Q: What is the target?

A: Glycine cleavage system H protein, from Agaricomycetes incertae sedis. The site is mostly strands and loops, mixing acidic and hydrophobic side chains.

Q: The target sequence is: MAARLIPRVFSAGLAPRASFQFAHATARSQFLSMRAIATKKYTPEHEWVLYDDATKIGTISITDYAQKALGDVVFVELPAIGTELAQGDNIGAVESVKAASDIYAPISGKIIEVNKGLDDKPGLLNADPEGEGWLCKIEASKPEEIDSLLDEAAYKQLCEEGHQE
The starting minibinder is: DLERNLEKLFEYMIRKFRKPKNGRYSEESLKKRLRNIRDALSPEGREIFEEVLRELLEKYKDDPELEGYIEVVKEILAE

Here is the predicted structure of the unmutated complex.
């Protein structure tokens, strides 16, 4: 009985005189890591969402691939705060002199914030599409939808296949 | 080809204007979009911009659903 417990207790105690402090530091690091979980997902329509599991809030914009294909952005259509959306609903558009692209909701939820800086500086989408060029924030109504989206590897594969077209 | 790109872009805007969602394609919004496009172009590009808009006026002059769009285009061309 006791022998089964000893092999499973991990040799974390193999650092005898410092094992207490090492275990404490490790647990603290894991604790902070669990609190800061954010998941980045993608759609085939070249949107990304950075989803914070703790708050259920997703930040949404277009990908670097999409902004390159559009060229210099001259206008961004943003959704109204309070708009309730289903996954795949139109939330806005991004326009350049070269092209226009509709933007669709990666997940269902309610729009709680929009990047009004894009009204004056639409070129933020070109300069920093995955940072300062965020479009809006959505409070997820169906958090499980995140699992239906593409991870980075799958999205990069999709871009490589579409690029050959 | 700037001319072809502008034709496609303006036709896209017409489709959105016919089927506006939550007022996002108002006449004021359309003015801002057209001004932003024009202001992003070289002087030569602006001549093409105006040429394509004039063709659009002729193409859609008798379409009652586009009366607001046509009035905006006329205003932009008068600037």
């Amino acid at each position: 009985m006791a022998a089964r417990l000893i092999p499973r207790v991990f040799s974390a105690g193999l650092a005898p005189r410092a094992s207490f402090q090492f275990a404490h530091a490790t647990a603290r690091s894991q604790f902070l890591s669990m609190r800061a979980i954010a998941t980045k997902k993608y759609t085939p329509e070249h949107e990304w969402v950075l989803y914070d599991d703790a708050t259920k809030i997703g930040t949404i914009s277009i990908t670097d691939y999409a902004q390159k294909a559009l060229g210099d952005v001259v206008f961004v259509e943003l959704p109204a705060i309070g708009t309730e959306l289903a996954q795949g609903d139109n939330i806005g558009a991004v326009e350049s002199v070269k092209a226009a692209s509709d933007i669709y909701a990666p997940i269902s939820g309610k729009i709680i914030e929009v990047n009004k800086g894009l009204d004056d500086k639409p070129g933020l989408l070109n300069a920093d599409p995955e940072g300062e060029g965020w479009l809006c924030k959505i409070e997820a109504s169906k958090p499980e939808e995140i699992d239906s989206l593409l991870d980075e590897a799958a999205y990069k594969q999709l871009c490589e296949e579409g690029h050959q077209e | 080809d700037l001319e072809r790109n502008l034709e496609k872009l303006f036709e896209y805007m017409i489709r959105k204007f016919r089927k506006p969602k939550n007022g996002r394609y108002s006449e004021e919004s359309l003015k801002k979009r057209l001004r932003n496009i024009r202001d992003a172009l070289s002087p030569e590009g602006r001549e093409i911009f105006e040429e394509v808009l004039r063709e659009l006026l002729e193409k859609y002059k008798d379409d009652p659903e586009l009366e607001g769009y046509i009035e905006v285009v006329k205003e932009i061309l008068a600037e």
What are the answers based on?

A: All structures and binding changes are computed, not measured. Each mutant is built from the running best and compared with it. Swapped residues are the binder's; the residues they touch are the target's.

Q: Y12, in helix 1, rests on E95 and A100 and hydrogen-bonds to D102. N36, in helix 2, bonds to V74's backbone. Would Y12->F + N36->A disrupt predicted binding?

A: Yes, it weakens. F12 adds contact with A93 and S101, and A36 still touches V74, but neither keeps its hydrogen bond. Binder N5 and K32 also lose packing. Either swap could be responsible.

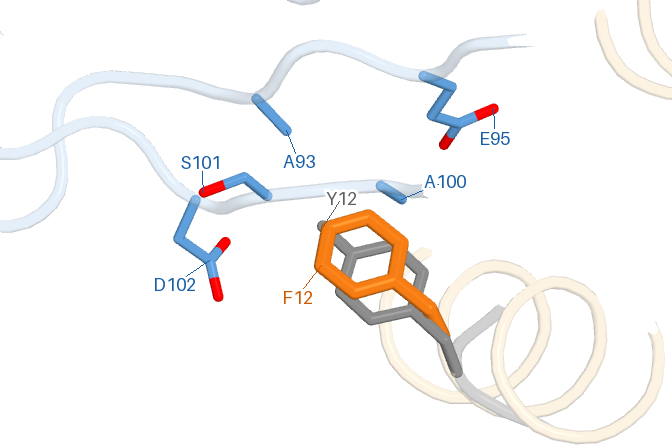
Y12->F beside A93, E95, A100, S101 and D102, with the old side chain gray, the new orange and target residues blue. Dashes in these pictures mark polar contacts in a single prediction; some don't hold up in repeat predictions, and the text doesn't count them.

Q: Y12 bonds to D102, K16 forms a salt bridge with it, and helix 2's R33 bridges to E77 and E95. Is Y12->K + K16->E + R33->Q enhancing, neutral or detrimental?

A: Strongly detrimental in the prediction, with no reliable pose. Removing R33's charge and reversing K16's probably suits this acidic surface poorly.

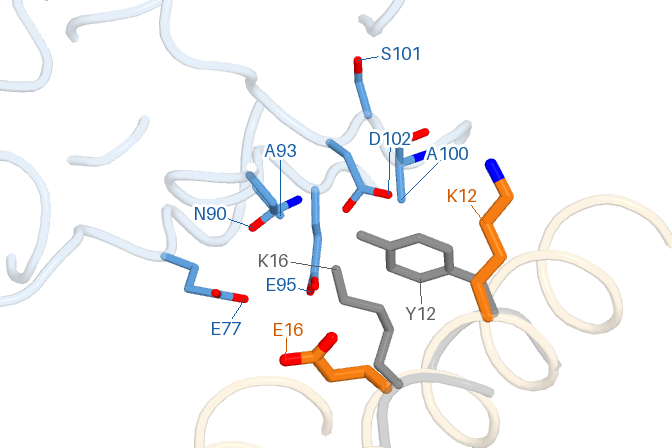
Y12->K + K16->E overlaid on the earlier pose, near E77, E95 and D102.

Q: L9 grazes the S96–A100 stretch, and loop residue R24 bonds to E77, N90 and I91's backbone. Y12 and R33 both touch E95. Does L9->K + Y12->Q + R24->M + R33->N at least match the running best?

A: No, it is predicted to fall far short, without a dependable placement. Losing both arginines' salt bridges is a likely cause.

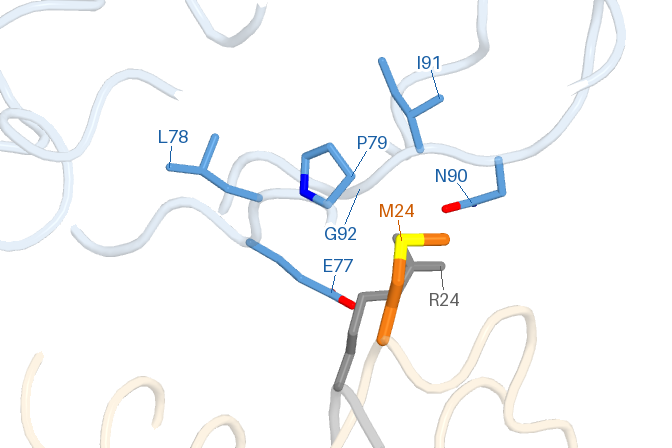
R24->M beside E77, N90 and I91.

Q: R33 also lies against F75, while A40, further along helix 2, brushes V74 and V97. True or false: R33->L + A40->I costs binding.

A: True, predicted binding drops sharply and the pose is uncertain. Leucine cannot pair with acids, and isoleucine may crowd the valines.

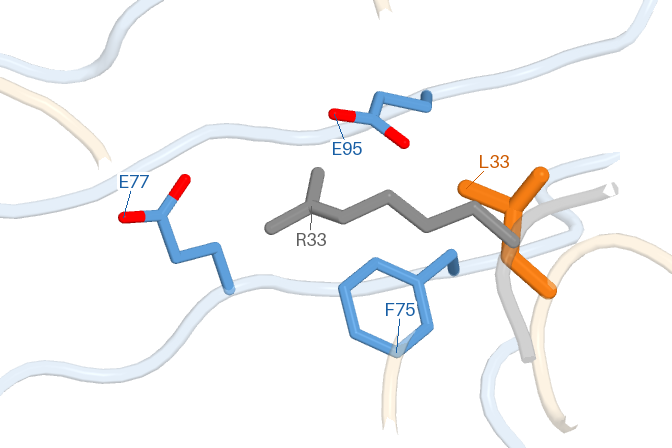
R33->L beside F75, E77 and E95.

Q: L6 and L9 skim V97, R24 pairs with E77, and N36 bonds to V74. Is L6->I + L9->M + R24->Y + N36->L a better binder?

A: No, a much poorer one as modelled, with no settled pose. Tyrosine's lack of charge beside E77 may contribute.

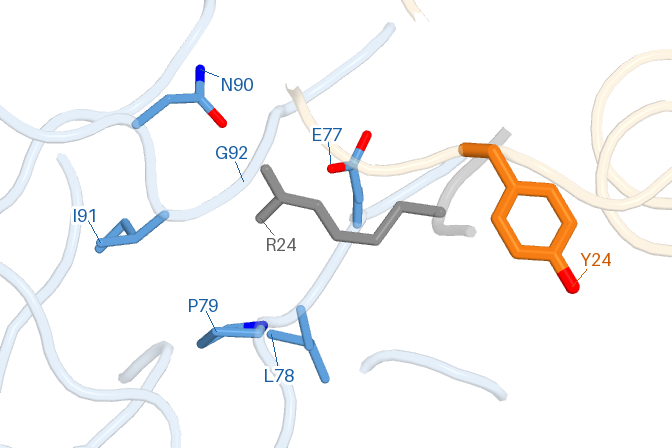
R24->Y overlaid on the earlier pose, near E77, N90 and I91.

Q: R24 and R33 share E77 as a partner. Would R24->L + R33->Y disrupt binding?

A: Yes, severely, in a prediction that yields no trustworthy pose. Neither replacement can balance E77's charge, which probably matters.

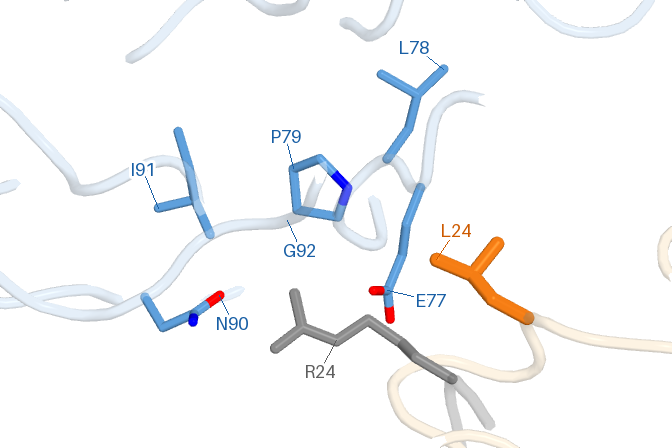
R24->L beside E77, P79 and I91.

Q: R33 bridges E77 and E95, and I37, a turn away, grazes V74 and V97. How would you classify R33->Y + I37->V?

A: Highly detrimental to predicted affinity; the binder has no clear placement. R24 remains, suggesting that it cannot make up for losing R33.

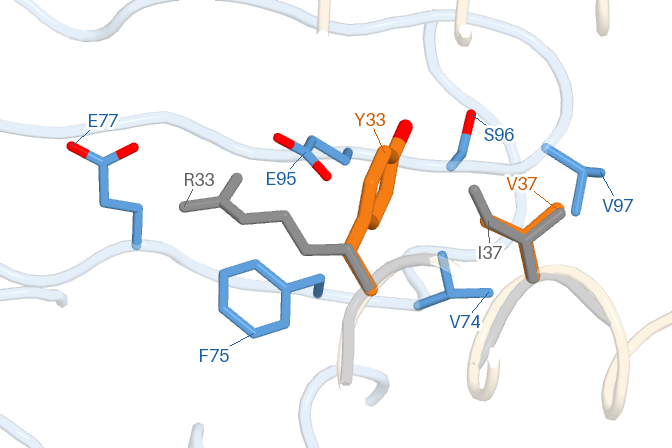
R33->Y + I37->V overlaid on the earlier pose, near V74, E77, E95 and V97.

Q: R24 bonds to E77, N90 and I91, while I37 and A40 lightly touch V74 and V97. I need to match the running best. Does R24->K + I37->W + A40->L clear that bar?

A: No, it is predicted to miss badly, with an unreliable pose. Lysine keeps the charge, so arginine's reach and hydrogen bonding may matter, or the bulkier helix 2 may not fit.

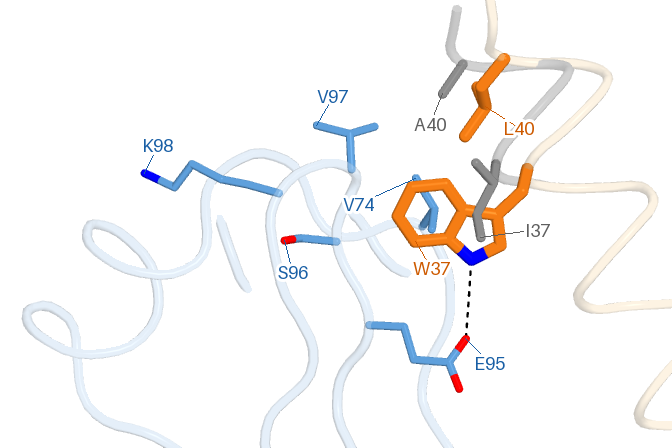
I37->W + A40->L beside V74 and V97.

Q: L6 skims V97, M13 skims E95, R24 pairs with E77, and loop residue L41 rests on V97. True or false: L6->F + M13->E + R24->A + L41->Q loses binding.

A: True, the computed loss is large, and no convincing pose emerges. Plausibly, the mutant suffers from losing a salt bridge and putting an acid near E95.

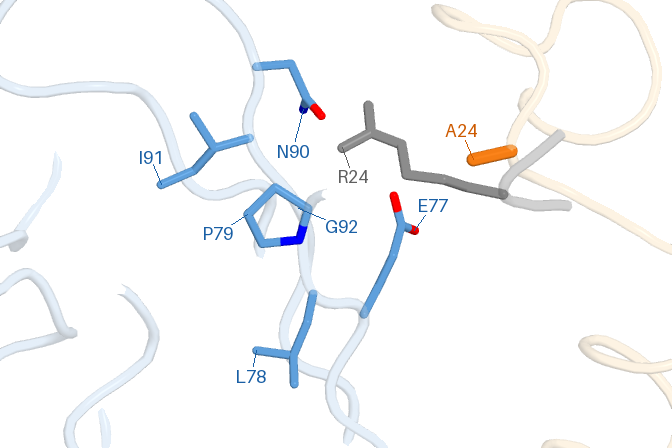
R24->A overlaid on the earlier pose, near E77, N90 and I91.

Q: In helix 1, K8 has no stable target contact and M13 grazes E95. Is K8->N + M13->I the better binder?

A: Yes, it is predicted to be, and becomes the running best. N8 stays out of contact, I13 still grazes E95, and binder R24 loses its bond to N90. The contacts do not explain the gain.

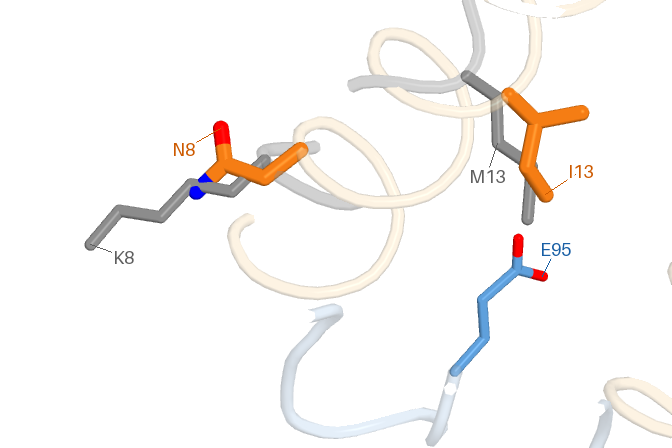
M13->I + K8->N with target E95.

Q: K16 now bridges E77 and D102, N36 bonds to V74, and A40 brushes V74 and V97. Would K16->W + N36->E + A40->V disrupt binding?

A: Yes, predicted binding falls steeply and the pose becomes doubtful. Removing a positive charge and adding a negative one probably works against the acidic site.

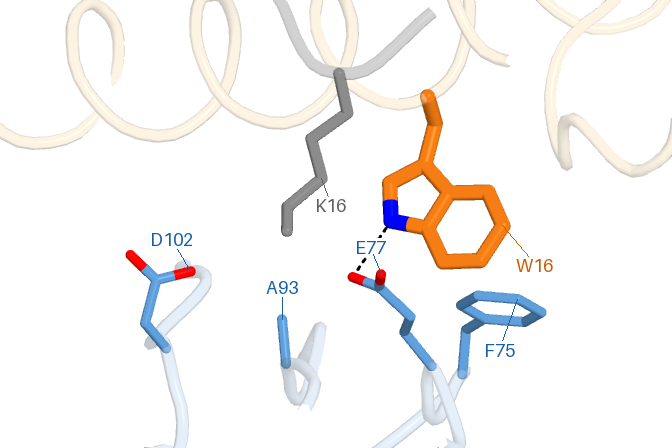
K16->W beside F75, E77 and D102.

Q: L9, Y12 and R33 all meet E95, and I37 skims V74 and V97. Is L9->W + Y12->H + R33->Q + I37->L enhancing, neutral or detrimental?

A: Very detrimental as modelled, with no secure pose. Losing R33's charge is again a suspect, though tryptophan could also crowd E95.

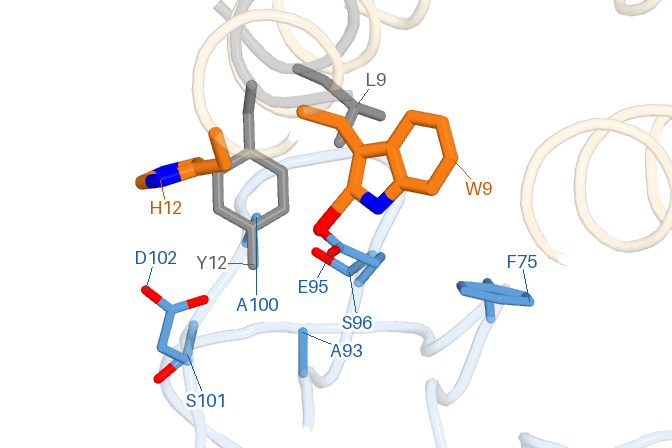
Y12->H + L9->W beside E95, A100 and D102.

Q: Y12 covers E95, A100 and D102, while R24 bonds to E77 and I91. Does Y12->G + R24->A keep up with the running best?

A: No, it is predicted far behind, without a credible pose. Both side chains are stripped away, and glycine may also loosen helix 1.

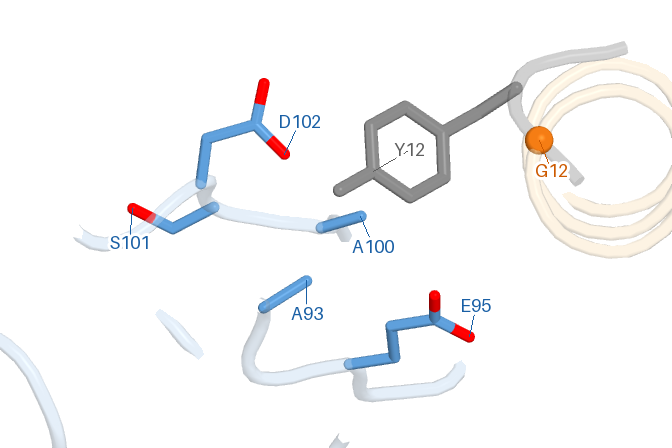
Y12->G beside E95, A100 and D102.

Q: Y12 hydrogen-bonds to D102, I37 grazes V74 and V97, and helix 2's D39 has no lasting contact. True or false: Y12->F + I37->V + D39->N costs binding.

A: False; predicted binding improves, and all these swaps carry forward. F12 lies across A93, E95, A100, S101 and D102, and binder I13 settles onto E95. V37 still grazes the valines; N39 makes no stable contact. The tyrosine hydroxyl seems dispensable, and shedding a negative charge may help, but no swap is isolated.

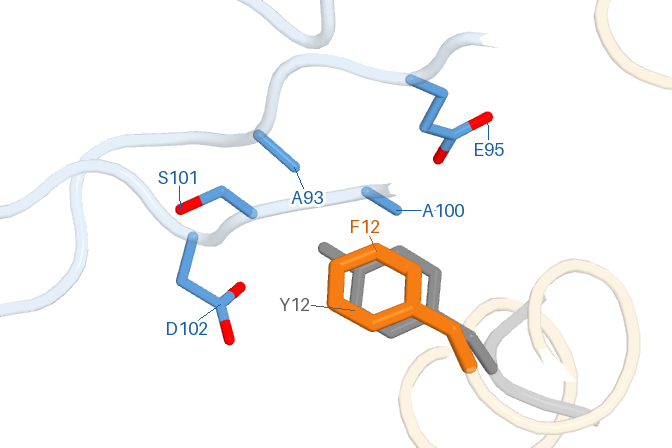
Y12->F beside A93, E95, A100, S101 and D102.

Q: N36 bonds to V74's backbone. Neither loop residue G23 nor helix 4's I70 steadily touches the target. Is G23->P + N36->A + I70->R a better binder?

A: No, it is predicted to be much poorer. A36 touches V74 without the bond, and binder K32 loses its hold on F75 and D119's backbone. P23 and R70 stay out of contact, though arginine might disturb the binder's own packing.

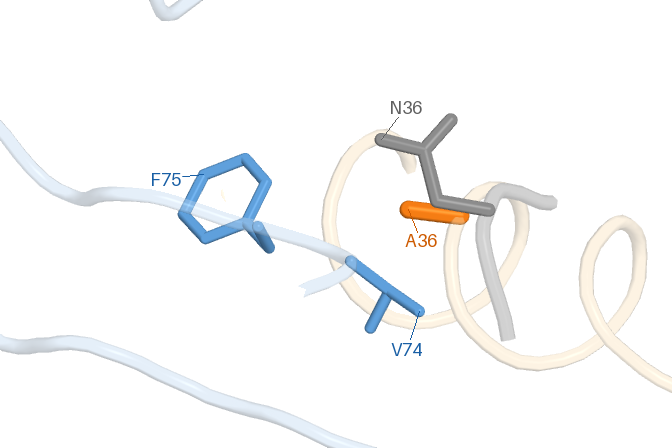
N36->A beside V74 and F75.

Q: N8 has no steady partner, R24 meets E77, P79 and I91, helix 2's S29 skims F75, and K32 meets F75 and D119. Would N8->E + R24->E + S29->Q + K32->I disrupt binding?

A: Yes, the predicted loss is large. E24 only grazes L78, and Q29 and I32 only graze F75. Binder K21 gains a bond to N90's backbone, but repulsion between E24 and target E77 probably outweighs it.

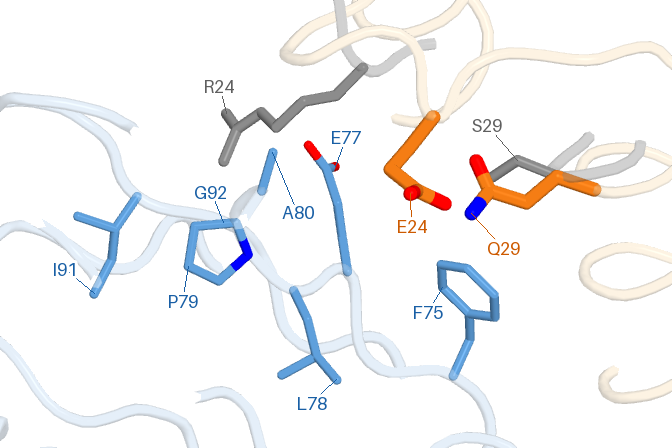
R24->E + S29->Q beside F75, E77, L78 and P79.

Q: N36 bonds to V74, while F17 in helix 1, G23 and Y60 in helix 3 lack stable contacts. How would you classify F17->Y + G23->P + N36->A + Y60->E?

A: Enhancing, by prediction, so it becomes the running best. A36 shifts onto F75 and binder A40 packs against V74, although K32's bond to D119 goes. Y17, P23 and E60 make no steady contact. G23->P + N36->A also appears in the previous N36->A mutant, so the accompanying swaps seem to decide the difference, perhaps through the binder's fold.

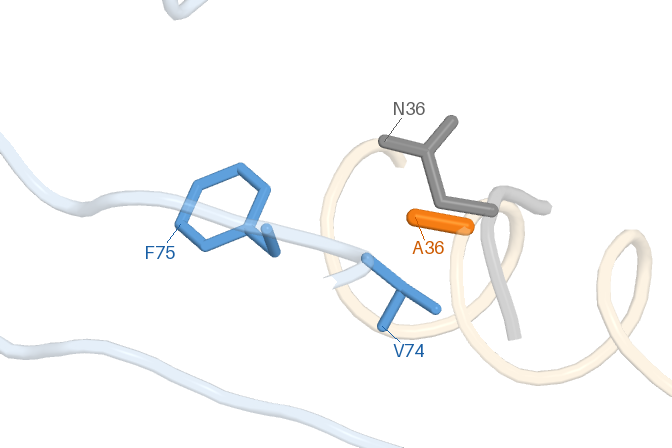
N36->A beside V74 and F75.

Q: Which design is best overall?

A: That last mutant, predicted to bind far better than the start, with a confidently modelled interface. It carries K8->N + Y12->F + M13->I + F17->Y + G23->P + N36->A + I37->V + D39->N + Y60->E.
Its sequence is: DLERNLENLFEFIIRKYRKPKNPRYSEESLKKRLRAVRNALSPEGREIFEEVLRELLEKEKDDPELEGYIEVVKEILAE

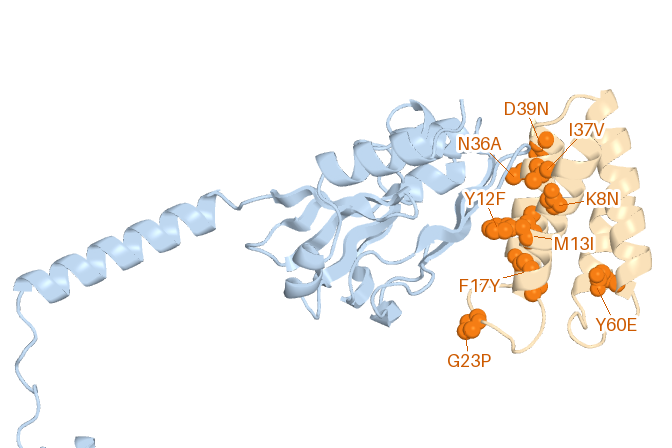
The final complex, with the target pale blue, the binder pale orange and side chains that differ from the start as orange spheres.

Q: What does this target want from a binder?

A: The predictions favor positive charges at binder K16, R24 and R33, facing target E77, E95 and D102. Every mutant replacing one fares far worse, though always alongside other swaps.

They also favor phenylalanine or tyrosine at binder position 12, over target E95 and A100, flanked by hydrophobic L9 and I13. Binder K32 and A36 cover target F75, while A40 and L41 meet V74 and V97. Position 36 can do without its hydrogen bond in the right company.

The predictions argue against acids at binder positions 16 and 24, uncharged replacements for the arginines and, more tentatively, anything larger than alanine at 40.